User: A tyrosine on one target helix sits among both oily and charged side chains of my 90-residue minibinder. The target is a HEAT repeat domain-containing protein from Lachnospiraceae.

Target: MALAGDSDKEVRVAAIKGLGKLSENEDALNTLVNMEEDSDADIREAVVTALGDATGSYVETQLSYCLGHEKDPKVLEAARNSLKKIRGEA

Starting binder: GKLKIDLKTLEKMSFKDLKKMAEKPPAGIVLFDYDKGVSLEIPIPESDEDDFEEVLKKIMEFEKKNKIDKLSSKTVFNIFQLYELLKKKQ

Folding the sequences together gives this model.
């Protein structure tokens, strides 16, 4: 889990992507969700993208909740893409 | 009976905590926001179908009715995880 700074952001994004690949693990999913409210839109974008690689019956619903409250256009687009991926619409 | 949880407490629960809470089958969940003096009730139907979309609808209606901008993402995720765990116990 990365900490502060621009280089730390790139490490955090890489860690987030890795957590998406491990998403059968409930602890990994919870770690991703804990980062969904990051003040940095780039981090939020990475989280919703990683959730699109996750498995679990409620991940789609969690993304729908995020979509209904997110205001940043690139995070919104990423969330829509992740929903399409989970639904098999891509 | 109904499972009653303060929203701030729910936000801090781990998946392990949720599993312990789900060991007894309730008829529903009542989630309290003591600061606003309001509550959200989520019934646990006996249907085999996971109806996460109905849960999401109740959450978003609760937010709108009580002028809550957003519950925390962790709180919402914990609601979904708890709902699934309780459904499986029925």
């Amino acid at each position: 889990m990365a900490l502060a700074g621009d280089s730390d952001k790139e490490v955090r994004v890489a860690a987030i992507k890795g957590l998406g690949k491990l998403s059968e693990n409930e602890d990994a999913l919870n770690t991703l969700v804990n980062m969904e409210e990051d003040s940095d839109a780039d981090i939020r974008e990475a989280v919703v993208t990683a959730l699109g690689d996750a498995t679990g019956s409620y991940v789609e619903t969690q993304l729908s909740y995020c979509l209904g409250h997110e205001k940043d256009p690139k995070v919104l687009e990423a969330a829509r893409n992740s929903l399409k991926k989970i639904r098999g619409e891509a | 009976g109904k499972l009653k949880i303060d929203l701030k407490t729910l936000e801090k629960m781990s998946f392990k905590d949720l599993k312990k809470m789900a060991e007894k089958p309730p008829a529903g969940i009542v989630l309290f926001d003591y600061d606003k003096g309001v509550s959200l009730e989520i019934p646990i139907p006996e249907s085999d179908e996971d109806d996460f979309e109905e849960v999401l609808k109740k959450i978003m209606e609760f937010e709108k009715k009580n002028k809550i901008d957003k519950l925390s993402s962790k709180t919402v995720f914990n609601i979904f995880q708890l709902y699934e765990l309780l459904k499986k116990k029925q």

Advisor: That is the target's Tyr65. The structures and binding effects here are computed estimates, untested by experiment. Each step mutates the parent, the best binder so far, and is compared with it.

User: The binder's loop residue Leu71 makes a backbone hydrogen bond with target Tyr65. Is leucine 71 to glutamate harmful or helpful?

Advisor: Very harmful, the prediction suggests. No reliable pose emerges. A backbone bond doesn't explain the side-chain preference, though leucine may help shape the loop.

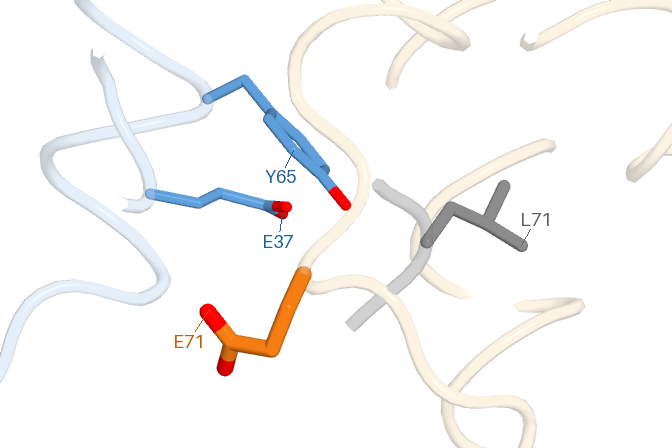
Leucine 71 to glutamate, overlaid on the parent's pose near target Glu37 and Tyr65, with the old side chain gray, the new orange and target residues blue. Only one of the repeated predictions is pictured each time, with dashes for its possible hydrogen bonds; a bond that most other predictions lack is treated as absent in the text.

User: Ser73, in binder helix 4, hydrogen-bonds to target Glu36 and has backbone bonds with Glu37 and Gln62. Would serine 73 to tyrosine improve our hit?

Advisor: Yes, a predicted improvement, and it becomes the parent. Tyr73 keeps the backbone bonds, lies against target Tyr65 and Cys66, and hydrogen-bonds to Glu70 instead of Glu36. The ring probably fills space that serine leaves empty.

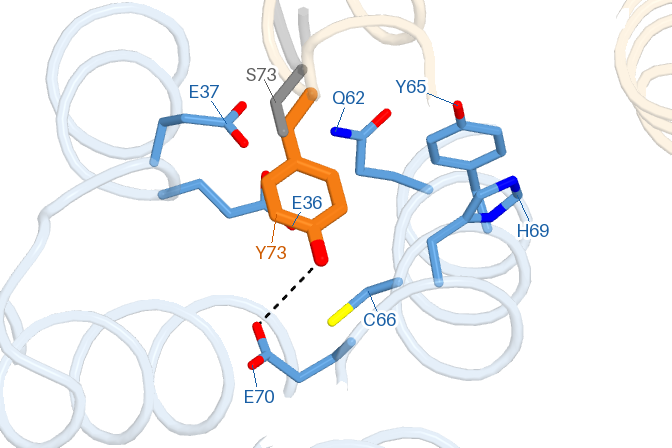
Serine 73 to tyrosine, with target Glu36, Tyr65, Cys66 and Glu70.

User: Glu63, in binder helix 3, touches and hydrogen-bonds to target Tyr65 and His69. Suppose we change glutamate 63 to serine. What happens to binding?

Advisor: It is expected to weaken sharply. The binder sits differently, and Ser63 makes no lasting contact. Serine is probably too short to reach those rings.

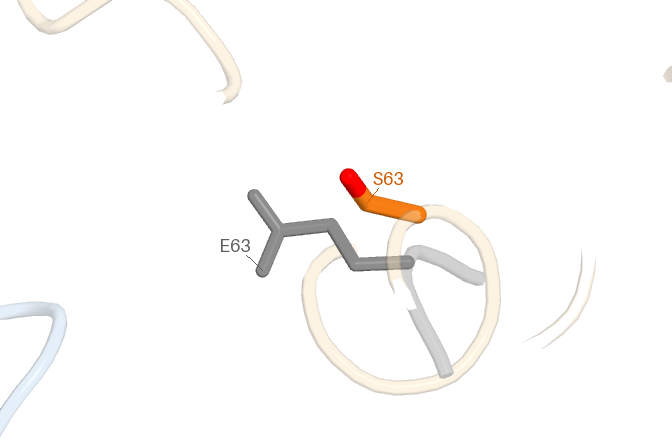
Glutamate 63 to serine, with the parent overlaid on the new pose.

User: The binder's loop residue Lys70 forms a salt bridge with target Glu37 and rests on Tyr65 and His69. True or false: with lysine 70 to leucine, binding falls below the parent's.

Advisor: True, predicted binding is far weaker. Leu70 loses those contacts, and binder Glu11 and Glu53 end up near target Glu37 and Glu60, respectively. This acidic surface seems to suit a long, positive side chain.

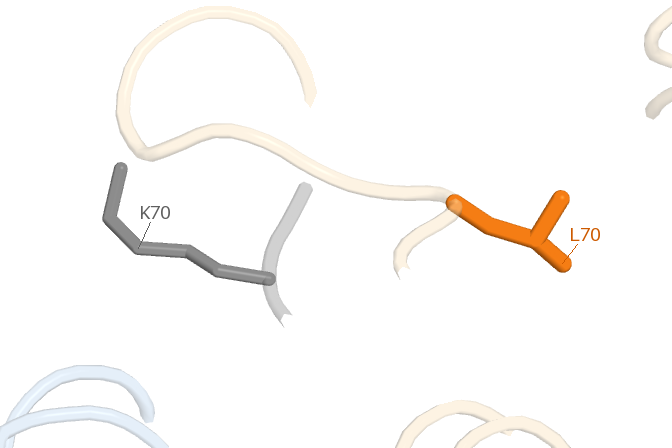
Lysine 70 to leucine, with the parent overlaid on the new pose.

User: Binder Tyr73 lies against target Tyr65 and Cys66 and bonds to Glu70. If tyrosine 73 to histidine were the only difference, would binding remain the same?

Advisor: No, it is predicted to drop steeply. His73 keeps similar packing and bonds to target Glu36, as serine does, but misses Glu70. Binder Met60 also loses contact with target Tyr65 and His69. Tyrosine's longer reach may therefore matter as well as its ring.

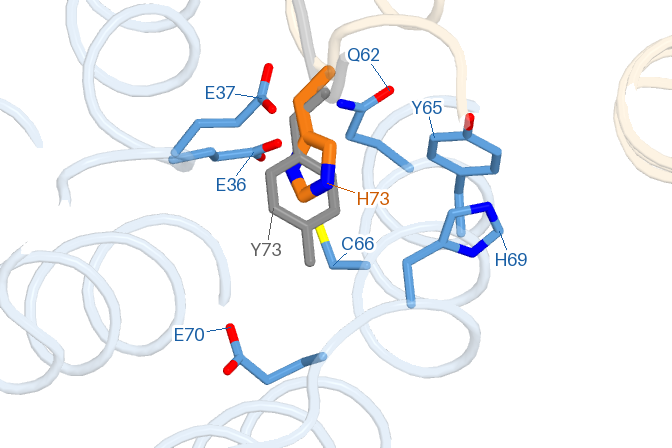
Tyrosine 73 to histidine, with target Glu36, Tyr65, Cys66 and Glu70.

User: Glu84, late in binder helix 4, leans on target Tyr58. Is glutamate 84 to lysine harmful or helpful?

Advisor: Neither, by prediction, so the parent stays. Lys84 leans on the same ring, suggesting that this contact depends little on charge.

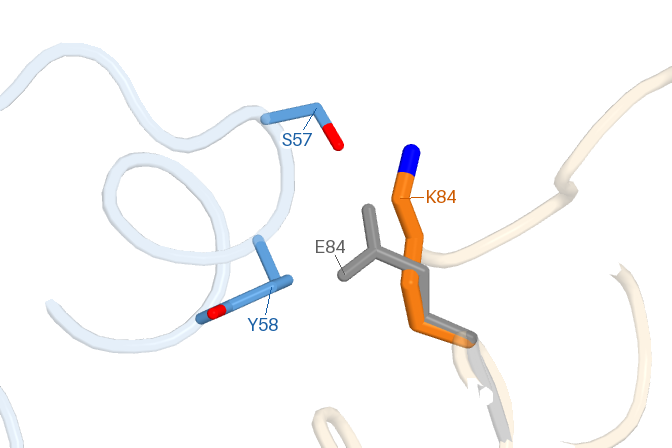
Glutamate 84 to lysine, with target Ser57 and Tyr58.

User: Phe77, in binder helix 4, nestles among target Leu29, Val33, Tyr58 and Gln62. Would phenylalanine 77 to glutamate improve on the parent?

Advisor: No, a large predicted setback. Glu77 touches and hydrogen-bonds to target Tyr58 but loses the other partners. A charge is probably a poor match for the hydrophobic patch at Leu29 and Val33.

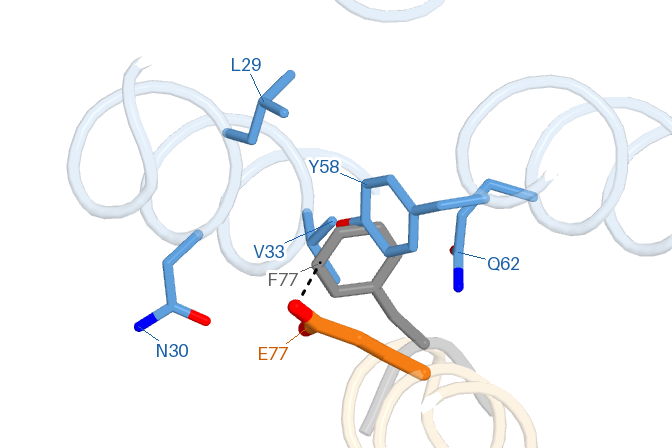
Phenylalanine 77 to glutamate, with target Leu29, Val33, Tyr58 and Gln62.

User: Binder Glu63 bonds to target Tyr65 and His69, while binder Lys74, in helix 4, bonds to target Asn30 and touches Asn34. Suppose we combine glutamate 63 to aspartate with lysine 74 to asparagine. What happens?

Advisor: Modelled binding weakens greatly, and the binder cannot be placed with confidence. Both shorter side chains may fall short of their partners, but their effects can't be separated.

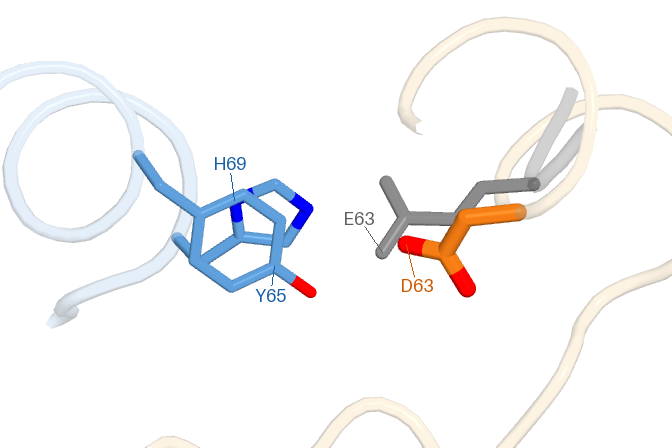
Glutamate 63 to aspartate, overlaid on the parent's pose near target Tyr65 and His69.

User: Phe52, in binder helix 3, touches target Ser57, Tyr58 and Thr61, and Val76, in binder helix 4, touches target Tyr65. True or false: phenylalanine 52 to leucine plus valine 76 to serine weakens binding.

Advisor: False; it is predicted to bind better, and both mutations carry forward. Leu52 keeps the same partners, while Ser76 stays against target Tyr65 and adds a hydrogen bond to Gln62. Binder Phe80 also reaches target Tyr65. The fit may be closer, though neither mutation can take the credit alone.

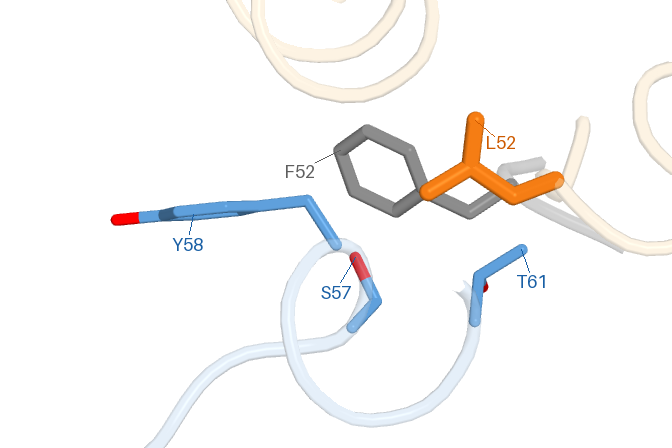
Phenylalanine 52 to leucine, with target Ser57, Tyr58 and Thr61.

User: Phe15, in binder helix 2, touches target Glu26; binder Leu52 touches target Ser57, Tyr58 and Thr61; and binder Lys70 pairs with target Glu37. With only phenylalanine 15 to leucine, leucine 52 to tyrosine and lysine 70 to histidine, would binding stay the same?

Advisor: No, a large decrease is predicted. Leu15 keeps its partner, but Tyr52 retains only target Thr61, and His70 replaces the salt bridge with a hydrogen bond. Losing that charge could matter, as with leucine there, but the cause isn't isolated.

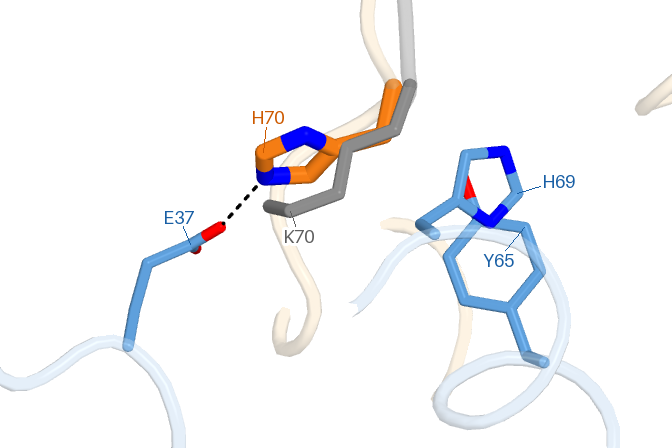
Lysine 70 to histidine, with target Glu37, Tyr65 and His69.

User: Binder Ser76 bonds to target Gln62, binder Phe77 covers the hydrophobic patch, and binder Glu84 contacts target Ser57 and Tyr58. Are serine 76 to threonine, phenylalanine 77 to isoleucine and glutamate 84 to alanine together harmful or helpful?

Advisor: Very harmful, according to the prediction. There is no dependable pose to explain why. Losing the ring, or placing neighboring beta-branched residues in a helix, might contribute.

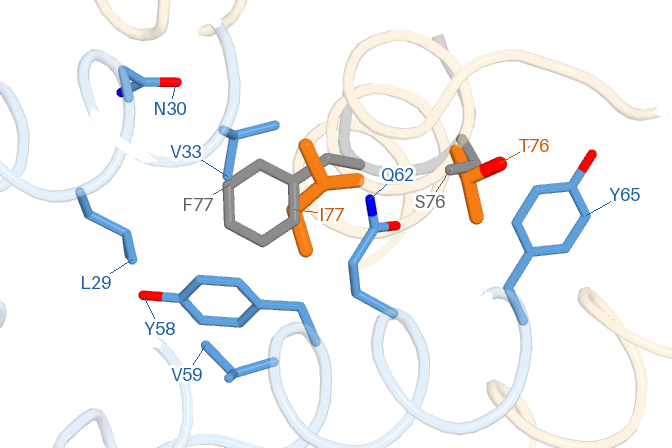
Phenylalanine 77 to isoleucine and serine 76 to threonine, overlaid on the parent's pose near target Leu29, Val33, Gln62 and Tyr65.

User: Met60, in binder helix 3, rests against target Tyr65 and His69. Would switching to the methionine 60 to aspartate variant be an improvement?

Advisor: No, a major setback in predicted binding. The pose changes and Asp60 has no stable partner. A short, charged group probably cannot replace methionine's flexible, nonpolar cover over those rings.

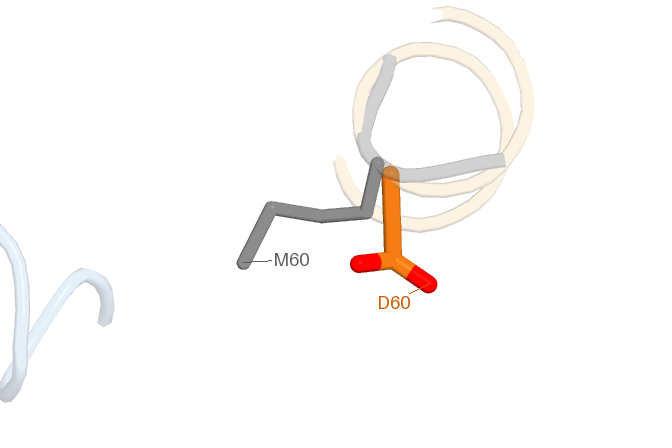
Methionine 60 to aspartate, with the parent overlaid on the new pose.

User: Binder Ser76 contacts target Gln62 and Tyr65, and Gln81, in binder helix 4, touches target Tyr58. Suppose we introduce serine 76 to alanine and glutamine 81 to arginine. What happens?

Advisor: Little change is expected, and the parent stays. Ala76 keeps target Tyr65 but loses the Gln62 bond, while Arg81 adds one to target Asn30. Either serine's bond is dispensable or the gains offset its loss.

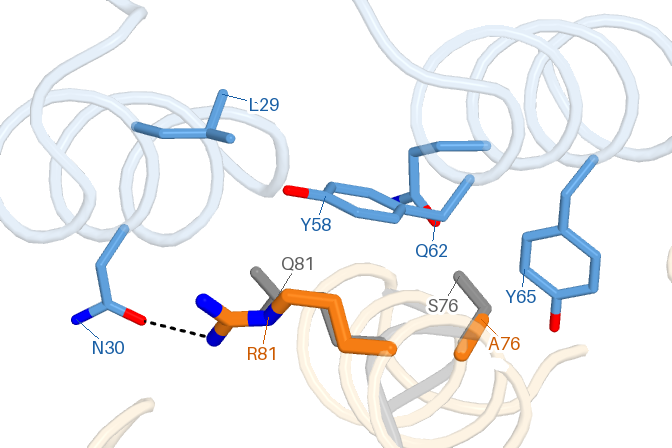
Glutamine 81 to arginine and serine 76 to alanine, with target Asn30, Tyr58, Gln62 and Tyr65.

User: Binder Lys74 bonds to target Asn30 and touches Asn34. True or false: with lysine 74 to tyrosine, the binder no longer matches the parent.

Advisor: True, computed binding is much poorer, with no trustworthy pose. These target asparagines may prefer a long, flexible donor, which would also fit the earlier step with asparagine at this position.

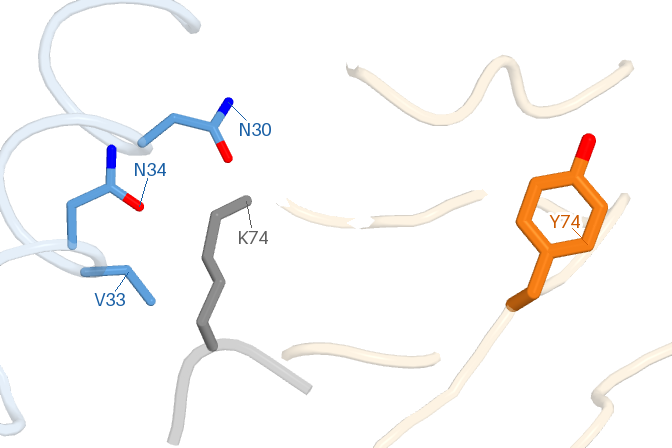
Lysine 74 to tyrosine, overlaid on the parent's pose near target Asn30, Val33 and Asn34.

User: Binder Leu71 has its backbone bond with target Tyr65, binder Tyr73 reaches target Glu70, and binder Gln81 touches target Tyr58. If leucine 71 to glutamine, tyrosine 73 to histidine and glutamine 81 to tryptophan were the only differences, would binding hold steady?

Advisor: No, it is predicted to fall greatly. The placement is too uncertain to read contacts. His73 is damaging alone and could account for this, leaving the other mutations unjudged.

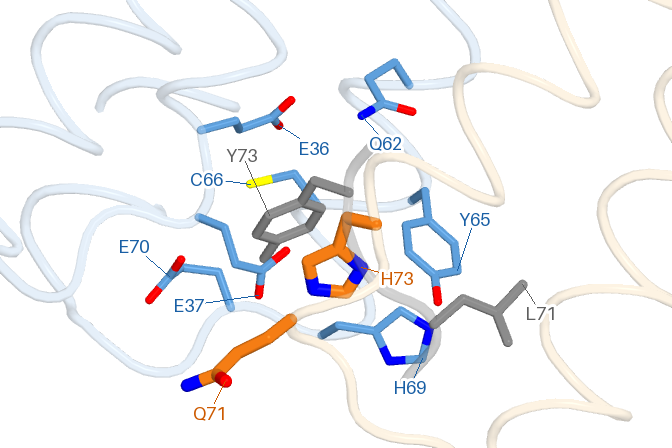
Tyrosine 73 to histidine and leucine 71 to glutamine, overlaid on the parent's pose near target Glu37, Tyr65 and Glu70.

User: The binder's loop residue Pro45 has no persistent target contact. Binder Phe77 covers the patch around target Leu29 and Val33, and binder Gln81 touches target Tyr58. Are proline 45 to valine, phenylalanine 77 to tyrosine and glutamine 81 to arginine harmful or helpful?

Advisor: Helpful, the prediction indicates, and all three enter the parent. Tyr77 still covers target Leu29, Val33 and Tyr58 and hydrogen-bonds to Glu26, with which binder Arg81 forms a salt bridge. Binder Val45 stays off the interface. Engaging that glutamate while keeping the ring plausibly helps, though no mutation is tested alone.

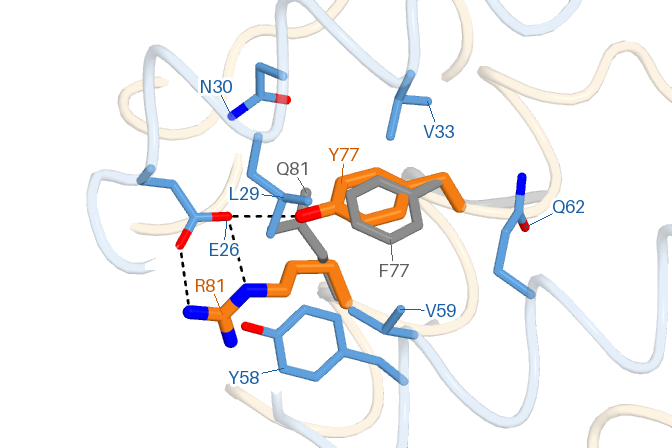
Phenylalanine 77 to tyrosine and glutamine 81 to arginine, with target Glu26, Leu29, Val33 and Tyr58.

User: Binder Glu63 bonds to target Tyr65 and His69, and Phe80, in binder helix 4, sits against target Tyr58, Thr61, Gln62 and Tyr65. Would glutamate 63 to tryptophan with phenylalanine 80 to methionine improve our hit?

Advisor: No, a severe predicted setback, without a convincing pose. Tryptophan may disrupt glutamate's hydrogen bonds, and methionine may fill the ring's space poorly; either could be responsible.

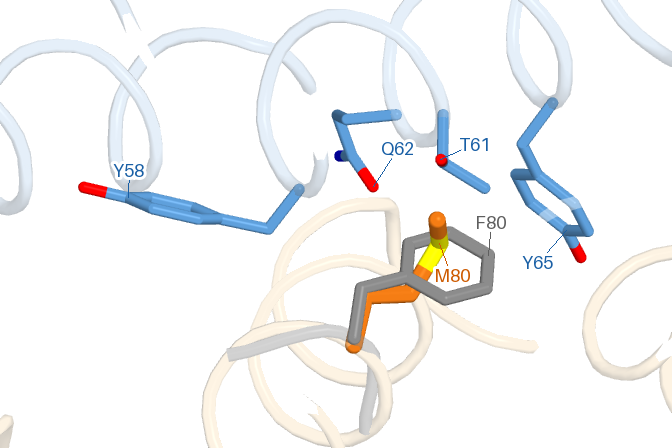
Phenylalanine 80 to methionine, overlaid on the parent's pose near target Tyr58, Thr61, Gln62 and Tyr65.

User: Which design comes out best overall?

Advisor: The binder carrying Val45, Leu52, Tyr73, Ser76, Tyr77 and Arg81. It is predicted to bind far better than the start, with a confidently modelled interface.

Final binder: GKLKIDLKTLEKMSFKDLKKMAEKPPAGIVLFDYDKGVSLEIPIVESDEDDLEEVLKKIMEFEKKNKIDKLSYKTSYNIFRLYELLKKKQ

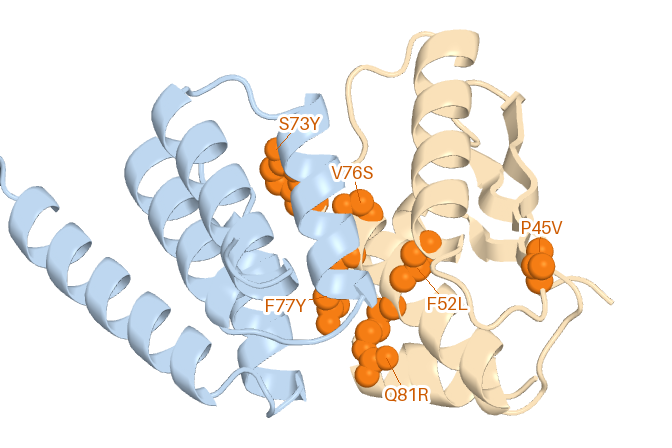
The final complex, with the target pale blue, the binder pale orange and side chains that differ from the start as orange spheres.

User: What does this target want from a binder?

Advisor: The predictions favor surrounding target Tyr65 and His69 with nonpolar Met60, a long hydrogen-bond acceptor in Glu63, and positive Lys70, which also pairs with target Glu37. They favor tyrosine at binder position 73, reaching target Glu70, and an aromatic ring at 77 over target Leu29 and Val33. Binder Leu71 and Lys74 look worth keeping.

Leu52 with Ser76, and Tyr77 with Arg81 facing target Glu26, are supported only within combinations. Binder Phe80 packs centrally but is never changed alone, while position 84 tolerates either charge.

The predictions disfavor acidic replacements at binder positions 60, 71 and 77, shorter side chains at 63 and 73, losing the charge at 70, and a bulky ring at 74.